Student: Our target is a DUF4248 domain-containing protein from Bacteroidaceae, possibly just one domain of it. The binder is a nanobody, and both chains are numbered straight along the sequences shown.
Target: MKTEKEEAEEEPFVIRPYLKSELAHKYNPHLPLIYAMQKLRGWIRNNKELYDAMYSGGEGKNDHAYSSRQVRLIVKFLDEP
Starting nanobody: QVQLQESGGGLVQAGSSLRLACAATGSDISNLHMGWYRQAPGKQRGMVAIILTDGSTYYADSVKGRFTISRDNAKNTVYLQMNSLKPEDTATYYCHANDNSGGRRGGGFRDYWGQGTQVTVSS

Modelled complex:
């Protein structure tokens, strides 16, 4: 029962604000959090238009969360987790 | 193997308009995130305007309301309409494309730059 739910479980991804650590974990749930965050930051920085669009508004690079607008941009470039 | 060629730069008076064009070969621009960047002497290359594959656009604050990025998929070309030009807009303008079909790879994907076109705005 747990195995079937775990194998078939598809939690819908929702566009909303996320902590940067929360989103990083969703993209790489099997990595330690530090490495998951490094991976997500790397994917973002490696897509110049994504990075520039994410910071073309009022969001700060030192914020600990991504806004809904930023999450929507991330999903456009990286697909849903 | 995208190639980008900018055109439309020149010397103009303050208050004038110019339209830059960036013609792409090697891929359909409908599959690319694209943008215009500029670099003045002694400054870092900075974002001017970007257009994503879905048509959404983003602008630097310094050009918002004066510059418009657009594209014509049939001509495989991205444009930058530059109105109300100021001497501070003087720079080499570069077209950039990002083919992120693999998106999540740690190595990022493909960045393509044109060779640039000079815009000089005199007072």
């Amino acid at each position: 029962m747990k195995t079937e739910k775990e194998e078939a479980e598809e939690e819908p991804f929702v566009i909303r604000p996320y902590l940067k650590s929360e989103l990083a974990h969703k993209y790489n749930p099997h990595l330690p959090l530090i490495y998951a965050m490094q991976k997500l930051r790397g994917w973002i920085r490696n897509n110049k238009e994504l990075y520039d669009a994410m910071y073309s508004g009022g969001e700060g690079k030192n914020d600990h969360a991504y806004s809904s607008r930023q999450v929507r941009l991330i999903v456009k470039f990286l697909d849903e987790p | 193997q995208v190639q980008l060629q900018e055109s439309g730069g020149g010397l103009v008076q303050a208050g004038s308009s110019l339209r830059l064009a960036c013609a792409a070969t090697g891929s359909d621009i409908s599959n690319l995130h694209m943008g215009w960047y500029r670099q003045a002497p002694g400054k870092q290359r900075g974002m001017v305007a970007i257009i994503l594959t879905d048509g959404s656009t983003y602008y630097a604050d310094s050009v918002k309301g004066r510059f418009t990025i657009s594209r014509d998929n049939a001509k495989n070309t991205v444009y930058l309409q530059m109105n109300s030009l100021k001497p501070e807009d003087t720079a080499t303008y570069y077209c950039h494309a990002n083919d992120n079909s693999g998106g999540r790879r740690g190595g990022g994907f493909r960045d393509y730059w044109g060779q640039g076109t000079q815009v000089t705005v005199s007072s």
What does the site look like?

Tutor: It is a mixed surface, mostly helical. Tyr27, Trp43, Leu73, Phe77 and Leu78 offer greasy contact, Lys48 and Lys76 are positive, and Glu49, Asp52, Asp79 and Glu80 are negative. In the starting model, the binder's CDR2 faces Lys76 and the Asp52 side of the target, while its long CDR3 reaches Trp43 and the chain end around Leu78 and Glu80. Keep in mind that the structures and the binding effects are all computed; none has been measured.

Student: First design: Arg104→Pro + Gly106→Ser, both in CDR3. Is that a neutral change as far as binding goes?

Tutor: No, it's predicted to be detrimental. Arg104 lies along Tyr27, Trp43 and Leu78, and its side chain hydrogen-bonds to the backbone of Leu78 and Glu80; Gly106 only grazes Asn46. The new model has no reliable pose, so the new contacts are unknown. Proline's small nonpolar side chain can't replace those hydrogen bonds, which may be part of the problem. The starting design remains the working design.

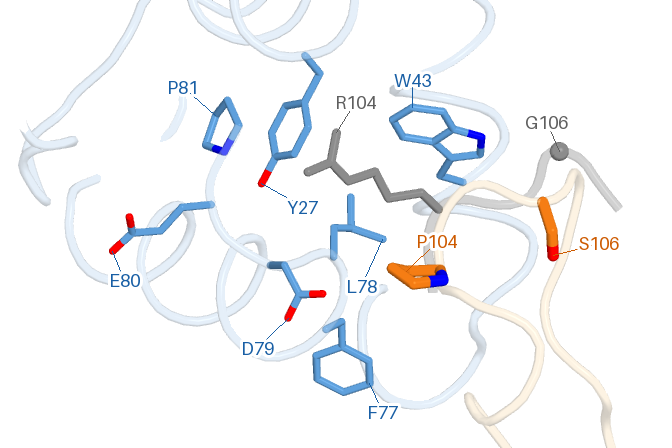
Close-up of Arg104→Pro and Gly106→Ser, with the old side chains gray, the new ones orange and target residues such as Trp43, Leu78 and Glu80 blue. Dashes in these pictures mark polar contacts in a single prediction; the text goes by what most predictions agree on, which may be fewer bonds.

Student: If we make His33→Trp in CDR1 + Phe109→Leu in CDR3, do we lose affinity?

Tutor: Yes, predicted affinity falls a long way. His33 sits against the target's Glu49 and Phe77, and Phe109 lightly touches Asn46. The model can't place this variant dependably, so the contacts don't show which swap is at fault, or whether it takes both. Neither is kept.

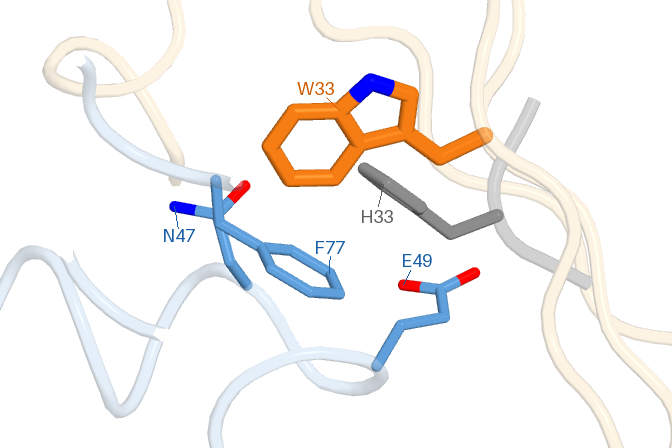
Close-up of His33→Trp beside the target's Asn47, Glu49 and Phe77.

Student: Next, Ile50→Val in CDR2 + Arg104→Trp + Arg105→Ser in CDR3. Does that strengthen or weaken the complex with the target?

Tutor: It weakens it, by a large predicted margin. Ile50 fills space beside Glu49, Asp52 and Ala53, Arg104 holds the Leu78 and Glu80 end, and Arg105 skims Trp43. Again no pose can be trusted. One plausible factor is that tryptophan brings bulk but not arginine's charge. With three swaps together, none can be blamed alone, and the working design is unchanged.

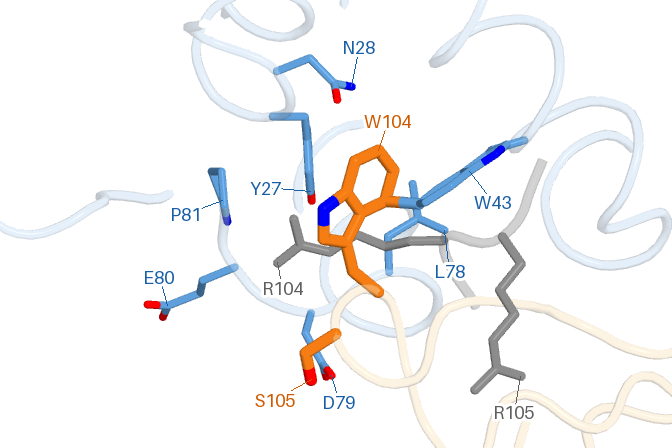
Close-up of Arg104→Trp and Arg105→Ser near the target's Tyr27, Trp43, Leu78 and Glu80.

Student: Is His33→Trp + Arg104→Pro a neutral change?

Tutor: No, it's detrimental in the predictions, plainly so. His33 gives up its place by Glu49 and Phe77, and Arg104 its hold on Trp43, Leu78 and Glu80, with no dependable pose to show what replaces them. As before, proline's lack of a polar side chain may matter at 104, but the pair isn't separated here. The starting residues stay.

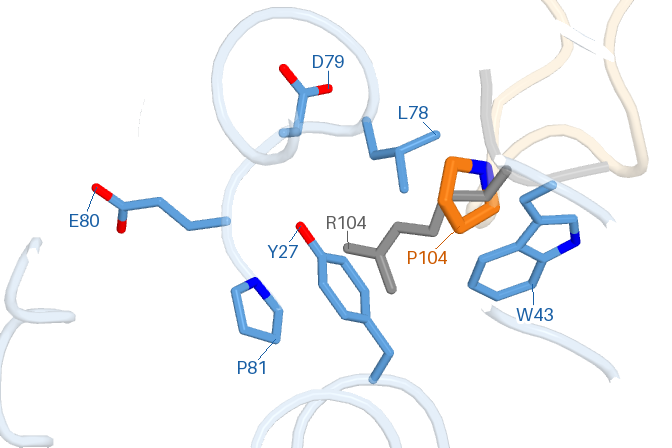
Close-up of Arg104→Pro near the target's Tyr27, Trp43, Leu78 and Glu80.

Student: If we make His33→Trp + Ser56→Glu in CDR2 + Gly106→Ser, do we lose affinity?

Tutor: No, we gain it, according to the prediction. Trp33 still covers Glu49 and Phe77 and now reaches Leu50 and Lys76 as well. Position 56 trades a hydrogen bond to Lys76 for a salt bridge to Arg72, and Ser106 makes no lasting contact. Tryptophan's larger aromatic surface probably helps, though the three swaps arrive together. All three are carried forward into a new working design.

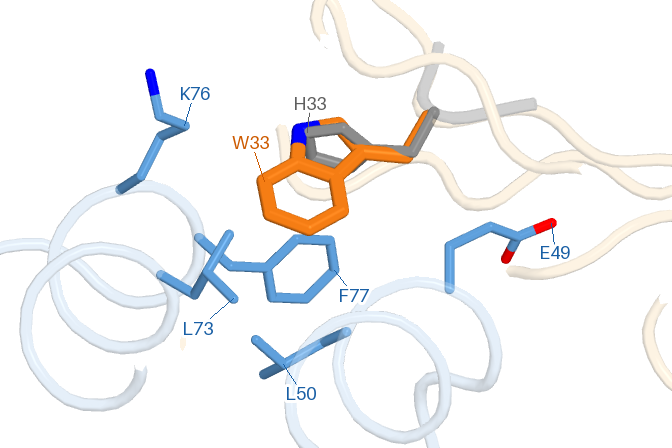
Close-up of His33→Trp among the target's Glu49, Leu50, Leu73, Lys76 and Phe77.

Student: From there, Ile50→Val + Tyr58→Pro in CDR2 + Arg104→Tyr. Does it strengthen or weaken the complex?

Tutor: It weakens it, with a large predicted loss. Ile50 lines Glu49 and Asp52, Tyr58 rests on Ala53, Ser56 and Leu73, and Arg104 still bonds to the backbone of Leu78 and Glu80. The variant's pose is too uncertain to read. Losing the aromatic ring at 58 could contribute, but so could the other swaps. None is kept.

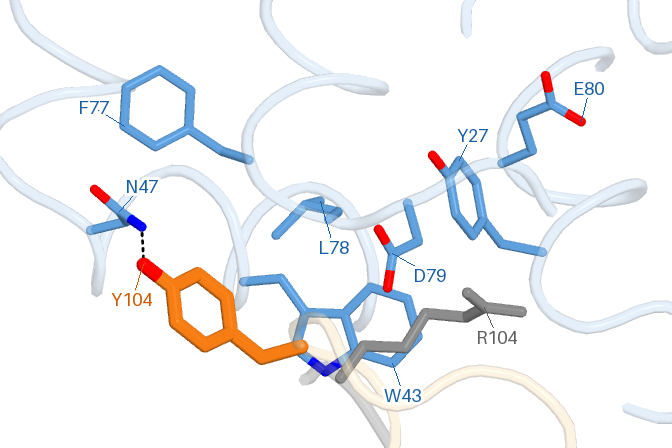
Close-up of Arg104→Tyr near the target's Tyr27, Trp43, Phe77, Leu78 and Glu80.

Student: Is Trp33→Tyr + Leu52→Tyr in CDR2 neutral for binding?

Tutor: No, it's strongly detrimental by prediction. Trp33 spans Glu49, Leu50, Lys76 and Phe77, whereas Leu52 makes only light contact with Leu73 and Lys76. The new arrangement can't be modelled with confidence. Tyrosine is smaller than tryptophan, so it may cover less of that patch. The working design keeps Trp33 and Leu52.

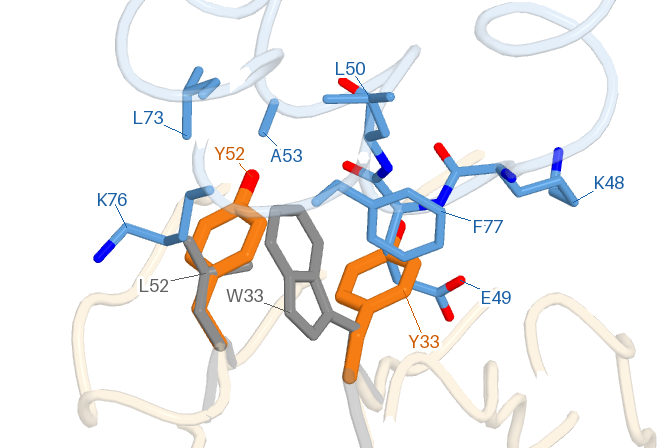
Close-up of Trp33→Tyr and Leu52→Tyr, the variant laid onto the earlier design's pose, near the target's Glu49, Leu50, Lys76 and Phe77.

Student: If we make Gly108→Tyr + Phe109→Leu, both in CDR3, do we lose affinity?

Tutor: No, a gain is predicted. Phe109 touches Trp43, Asn47, Phe77 and Leu78; Leu109 settles on Asn46 and Asn47 instead, and Tyr108 just brushes Asn46. Arg104 shifts onto Phe77 and bonds to its backbone, while Asn98 and Asn100 lose contacts there. That is mostly a trade, so the contacts don't clearly explain the gain. Both swaps join the working design.

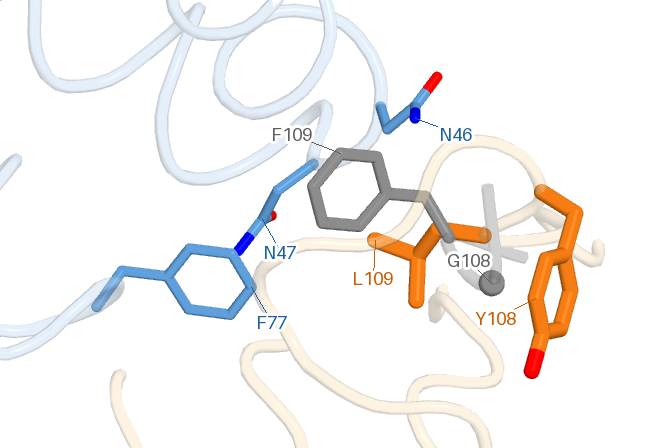
Close-up of Gly108→Tyr and Phe109→Leu, the old binder laid onto the new pose, with the target's Asn46, Asn47 and Phe77.

Student: Now Asp54→Glu in CDR2 + Arg105→Ser + Gly107→Asp in CDR3. Stronger or weaker?

Tutor: Weaker, and by a lot in the prediction. Asp54 has a salt bridge to Lys76, but Glu54 only grazes that lysine. Arg105, which now lies on Tyr27 and Trp43 and bonds to the backbone of Leu78 and Glu80, becomes a serine with no steady contact. Asp107 doesn't hold on to Asn46 either. Arg104 moves over to Tyr27, Trp43 and Leu78, leaving Phe77. Serine is probably too short to do Arg105's job, but the trio isn't untangled. The working design stands.

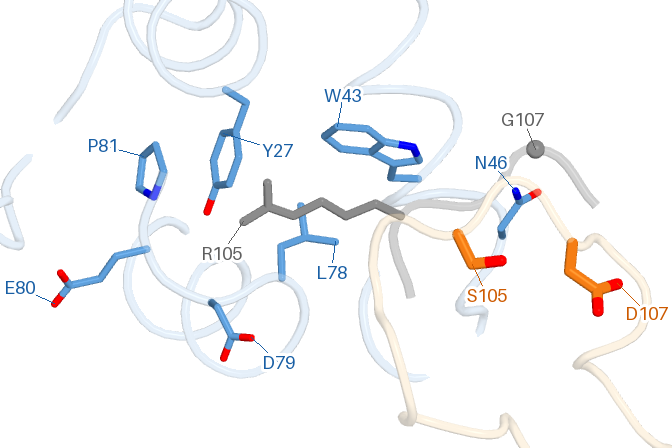
Close-up of Arg105→Ser and Gly107→Asp near the target's Tyr27, Trp43, Asn46, Leu78 and Glu80.

Student: Is Leu52→Arg + Arg104→Asp a neutral change?

Tutor: No, it's predicted to be severely detrimental. Leu52 lies on Lys76, and Arg104 contacts Phe77 and forms a salt bridge with Asp79. No trustworthy pose emerges. Each swap would put a charge near a like charge on the target, so repulsion is a reasonable suspicion. Leu52 and Arg104 stay.

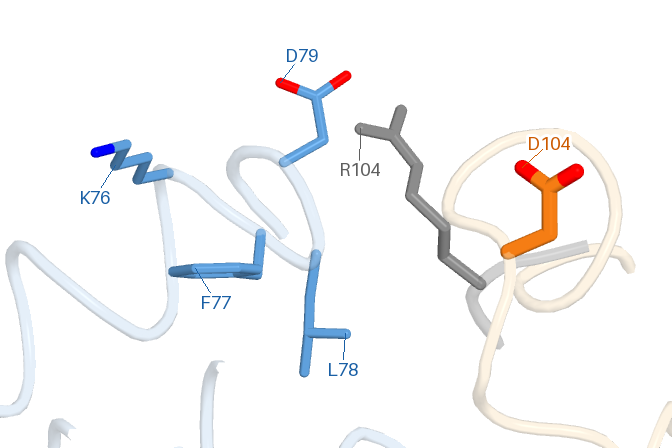
Close-up of Arg104→Asp near the target's Lys76, Phe77, Leu78 and Asp79.

Student: If we make Leu52→Asp + Asp111→Glu in CDR3, do we lose affinity?

Tutor: No, we should gain it, on the model's reckoning. Asp52 stays against Lys76 and adds a salt bridge to it, while Glu111 goes from no steady contact to a faint one with Lys48. Trp33 also picks up Leu73. Opposite charges at 52 and Lys76 likely help, although the pair isn't split. Both swaps carry forward.

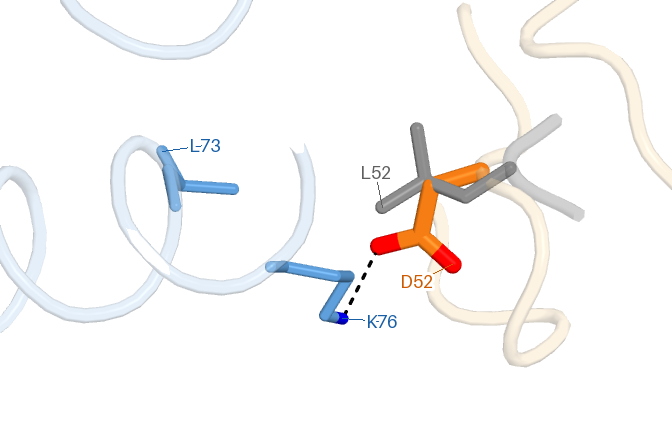
Close-up of Leu52→Asp beside the target's Leu73 and Lys76.

Student: Does Tyr59→His in CDR2 + Gly107→His strengthen or weaken the complex?

Tutor: It does neither; predicted binding is about the same. Tyr59 gives up only a faint touch on Ser56, and residue 107 keeps its backbone hydrogen bond to Asn46. That bond doesn't come from the side chain, which may be why histidine is tolerated. The working design isn't replaced.

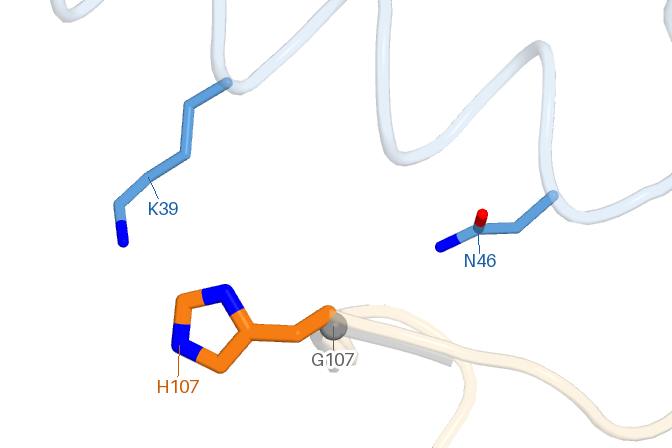
Close-up of Gly107→His near the target's Lys39 and Asn46.

Student: Is Gly35→Leu in CDR1 + Tyr108→Phe + Leu109→Glu neutral?

Tutor: No, the predicted effect is heavily detrimental. Gly35 makes a backbone hydrogen bond to Glu49, Tyr108 brushes Asn46, and Leu109 nestles against Asn46 and Phe77. The variant has no pose worth interpreting. Putting a charge where Leu109 meets Phe77 may be costly, but the other swaps could matter too. All three are dropped.

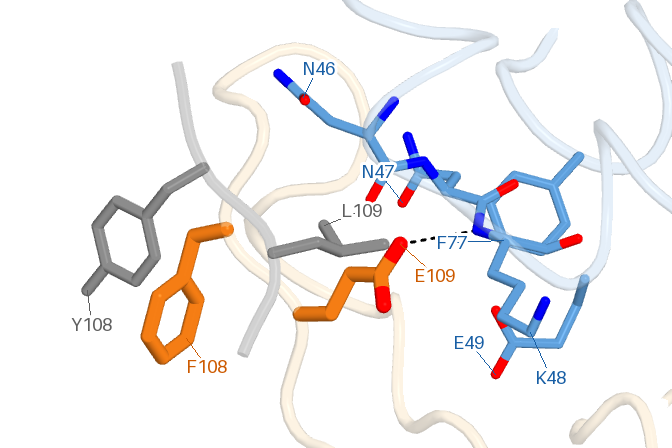
Close-up of Tyr108→Phe and Leu109→Glu near the target's Asn46, Asn47, Glu49 and Phe77.

Student: If we make Asn98→His + Arg104→Trp in CDR3, do we lose affinity?

Tutor: Yes, predicted affinity drops sharply. Yet His98 gains hydrogen bonds to Asn47 and Glu49, and Trp104 spreads over Tyr27, Trp43, Leu78 and Asp79. On the other side, Arg104's salt bridge to Asp79 and Gly35's bond to Glu49 disappear. Losing that charge pairing may hurt, but the contacts don't fully explain so large a fall. Asn98 and Arg104 remain.

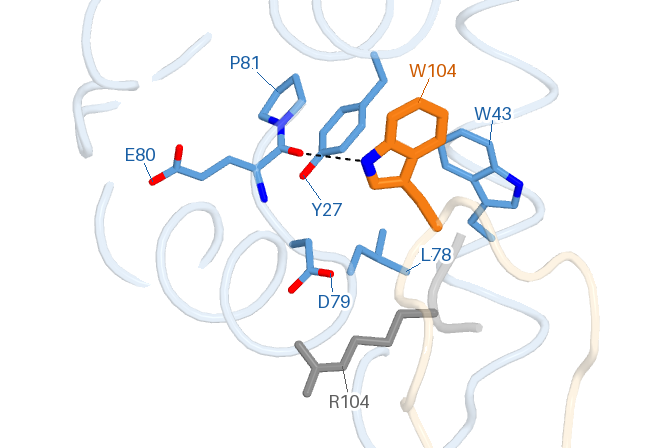
Close-up of Arg104→Trp, the old binder laid onto the new pose, near the target's Tyr27, Trp43, Leu78, Asp79 and Glu80.

Student: And His96→Arg + Ser106→Met in CDR3: stronger or weaker?

Tutor: Much weaker, as predicted. Arg96 still covers Lys48 and Glu49 and swaps a hydrogen bond to Glu49 for a salt bridge. Meanwhile Gly35 loses its bond to Glu49, and Met106 loses the backbone bond Ser106 made to Asn46. The contacts alone don't account for the size of the loss. Neither swap is kept.

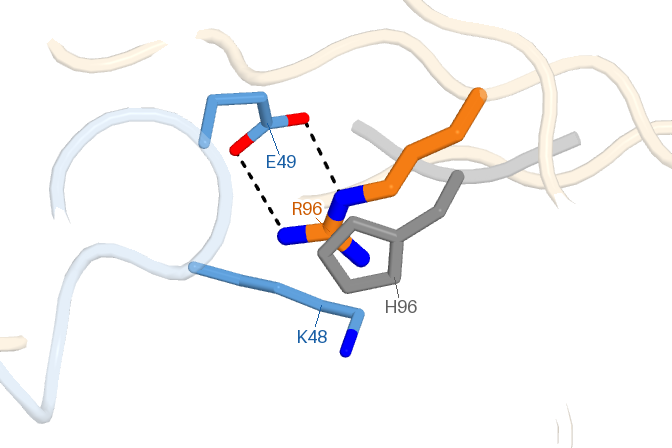
Close-up of His96→Arg beside the target's Lys48 and Glu49.

Student: Is Trp33→His + Asn98→Gln neutral?

Tutor: No, it's badly detrimental in the prediction. Trp33 covers Glu49, Leu50, Leu73, Lys76 and Phe77; His33 keeps only Phe77. Gln98 gains hydrogen bonds around Asn47, Lys48 and Glu49, but Ile50 lets go of Asp52 and Ala53. The smaller ring's reduced coverage is a likely factor, though the swaps come as a pair. Trp33 and Asn98 stay.

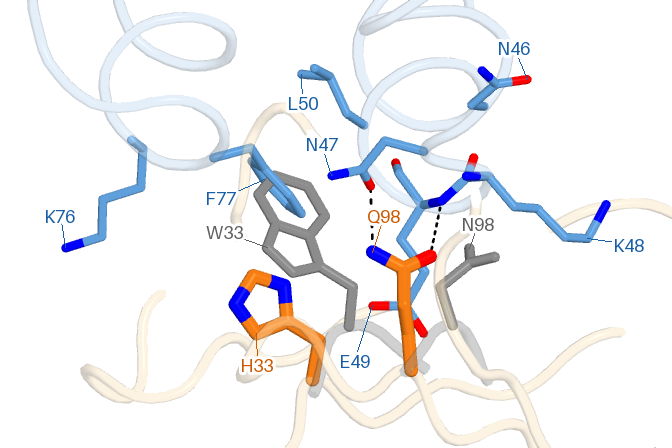
Close-up of Trp33→His and Asn98→Gln near the target's Asn47, Glu49, Leu50, Lys76 and Phe77.

Student: If we make Tyr59→Phe + Ser106→Asp, do we lose affinity?

Tutor: No, affinity is kept, more or less, in the prediction. Phe59 still just touches Ser56. Asp106 loses the backbone bond to Asn46 and only skims Trp43, so that bond may not be worth much here. The working design stays as it was.

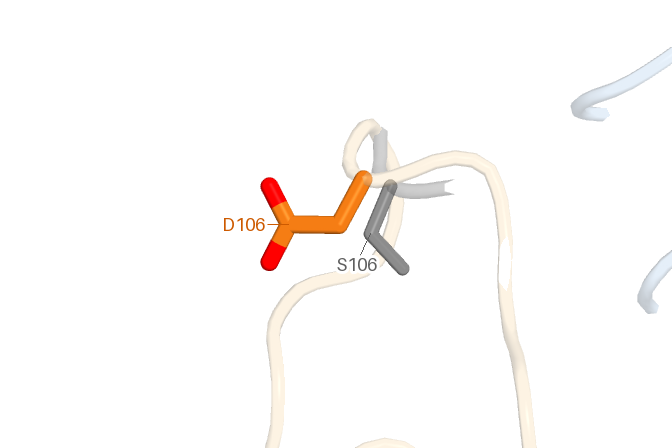
Close-up of Ser106→Asp, where no target residue is close enough to be drawn.

Student: So which design ends up best?

Tutor: The one that took in Leu52→Asp + Asp111→Glu, on top of Trp33, Glu56, Ser106, Tyr108 and Leu109. It is predicted to bind far better than the start.
Final nanobody: QVQLQESGGGLVQAGSSLRLACAATGSDISNLWMGWYRQAPGKQRGMVAIIDTDGETYYADSVKGRFTISRDNAKNTVYLQMNSLKPEDTATYYCHANDNSGGRRSGYLREYWGQGTQVTVSS

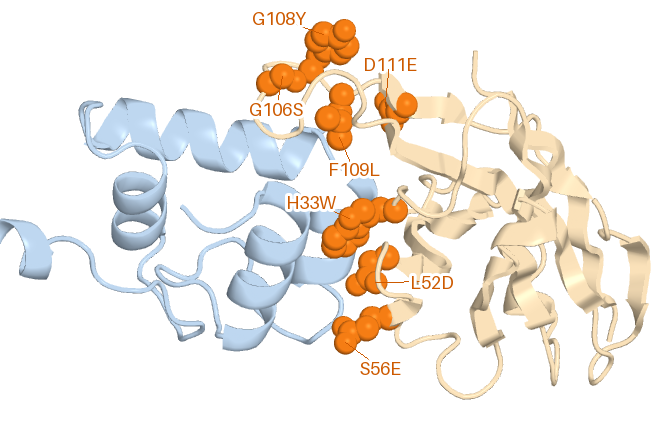
The whole final complex, target pale blue and binder pale orange, with the side chains that differ from the start as orange spheres.

Student: What does this target want from a binder, then?

Tutor: The predictions favor a broad aromatic at 33, lying over Glu49, Leu50, Leu73, Lys76 and Phe77. Trp33 fails in some early combinations, but once it is in place, pairs that shrink it to tyrosine or histidine do much worse. Around Lys76, they favor acids: Asp52, Asp54 and, in the final model, Glu56 all form salt bridges with it. Avoid a positive charge at 52.

At the other end, keep both arginines. Arg104 pairs with Asp79, and Arg105 reaches Tyr27, Trp43 and the backbone of Leu78 and Glu80. Every design replacing either one scores worse, whether with proline, tyrosine, tryptophan or aspartate at 104 or serine at 105, though always alongside other swaps. Between the two ends, keep Ile50, Tyr58 and His96, and a nonpolar residue at 109, with the same caution about combined swaps. Extra contacts at 98 are no guarantee, since histidine and glutamine both gain them in losing pairs. Positions 59 and 107 look more forgiving, at least toward the histidines tried, and 106 accepts aspartate.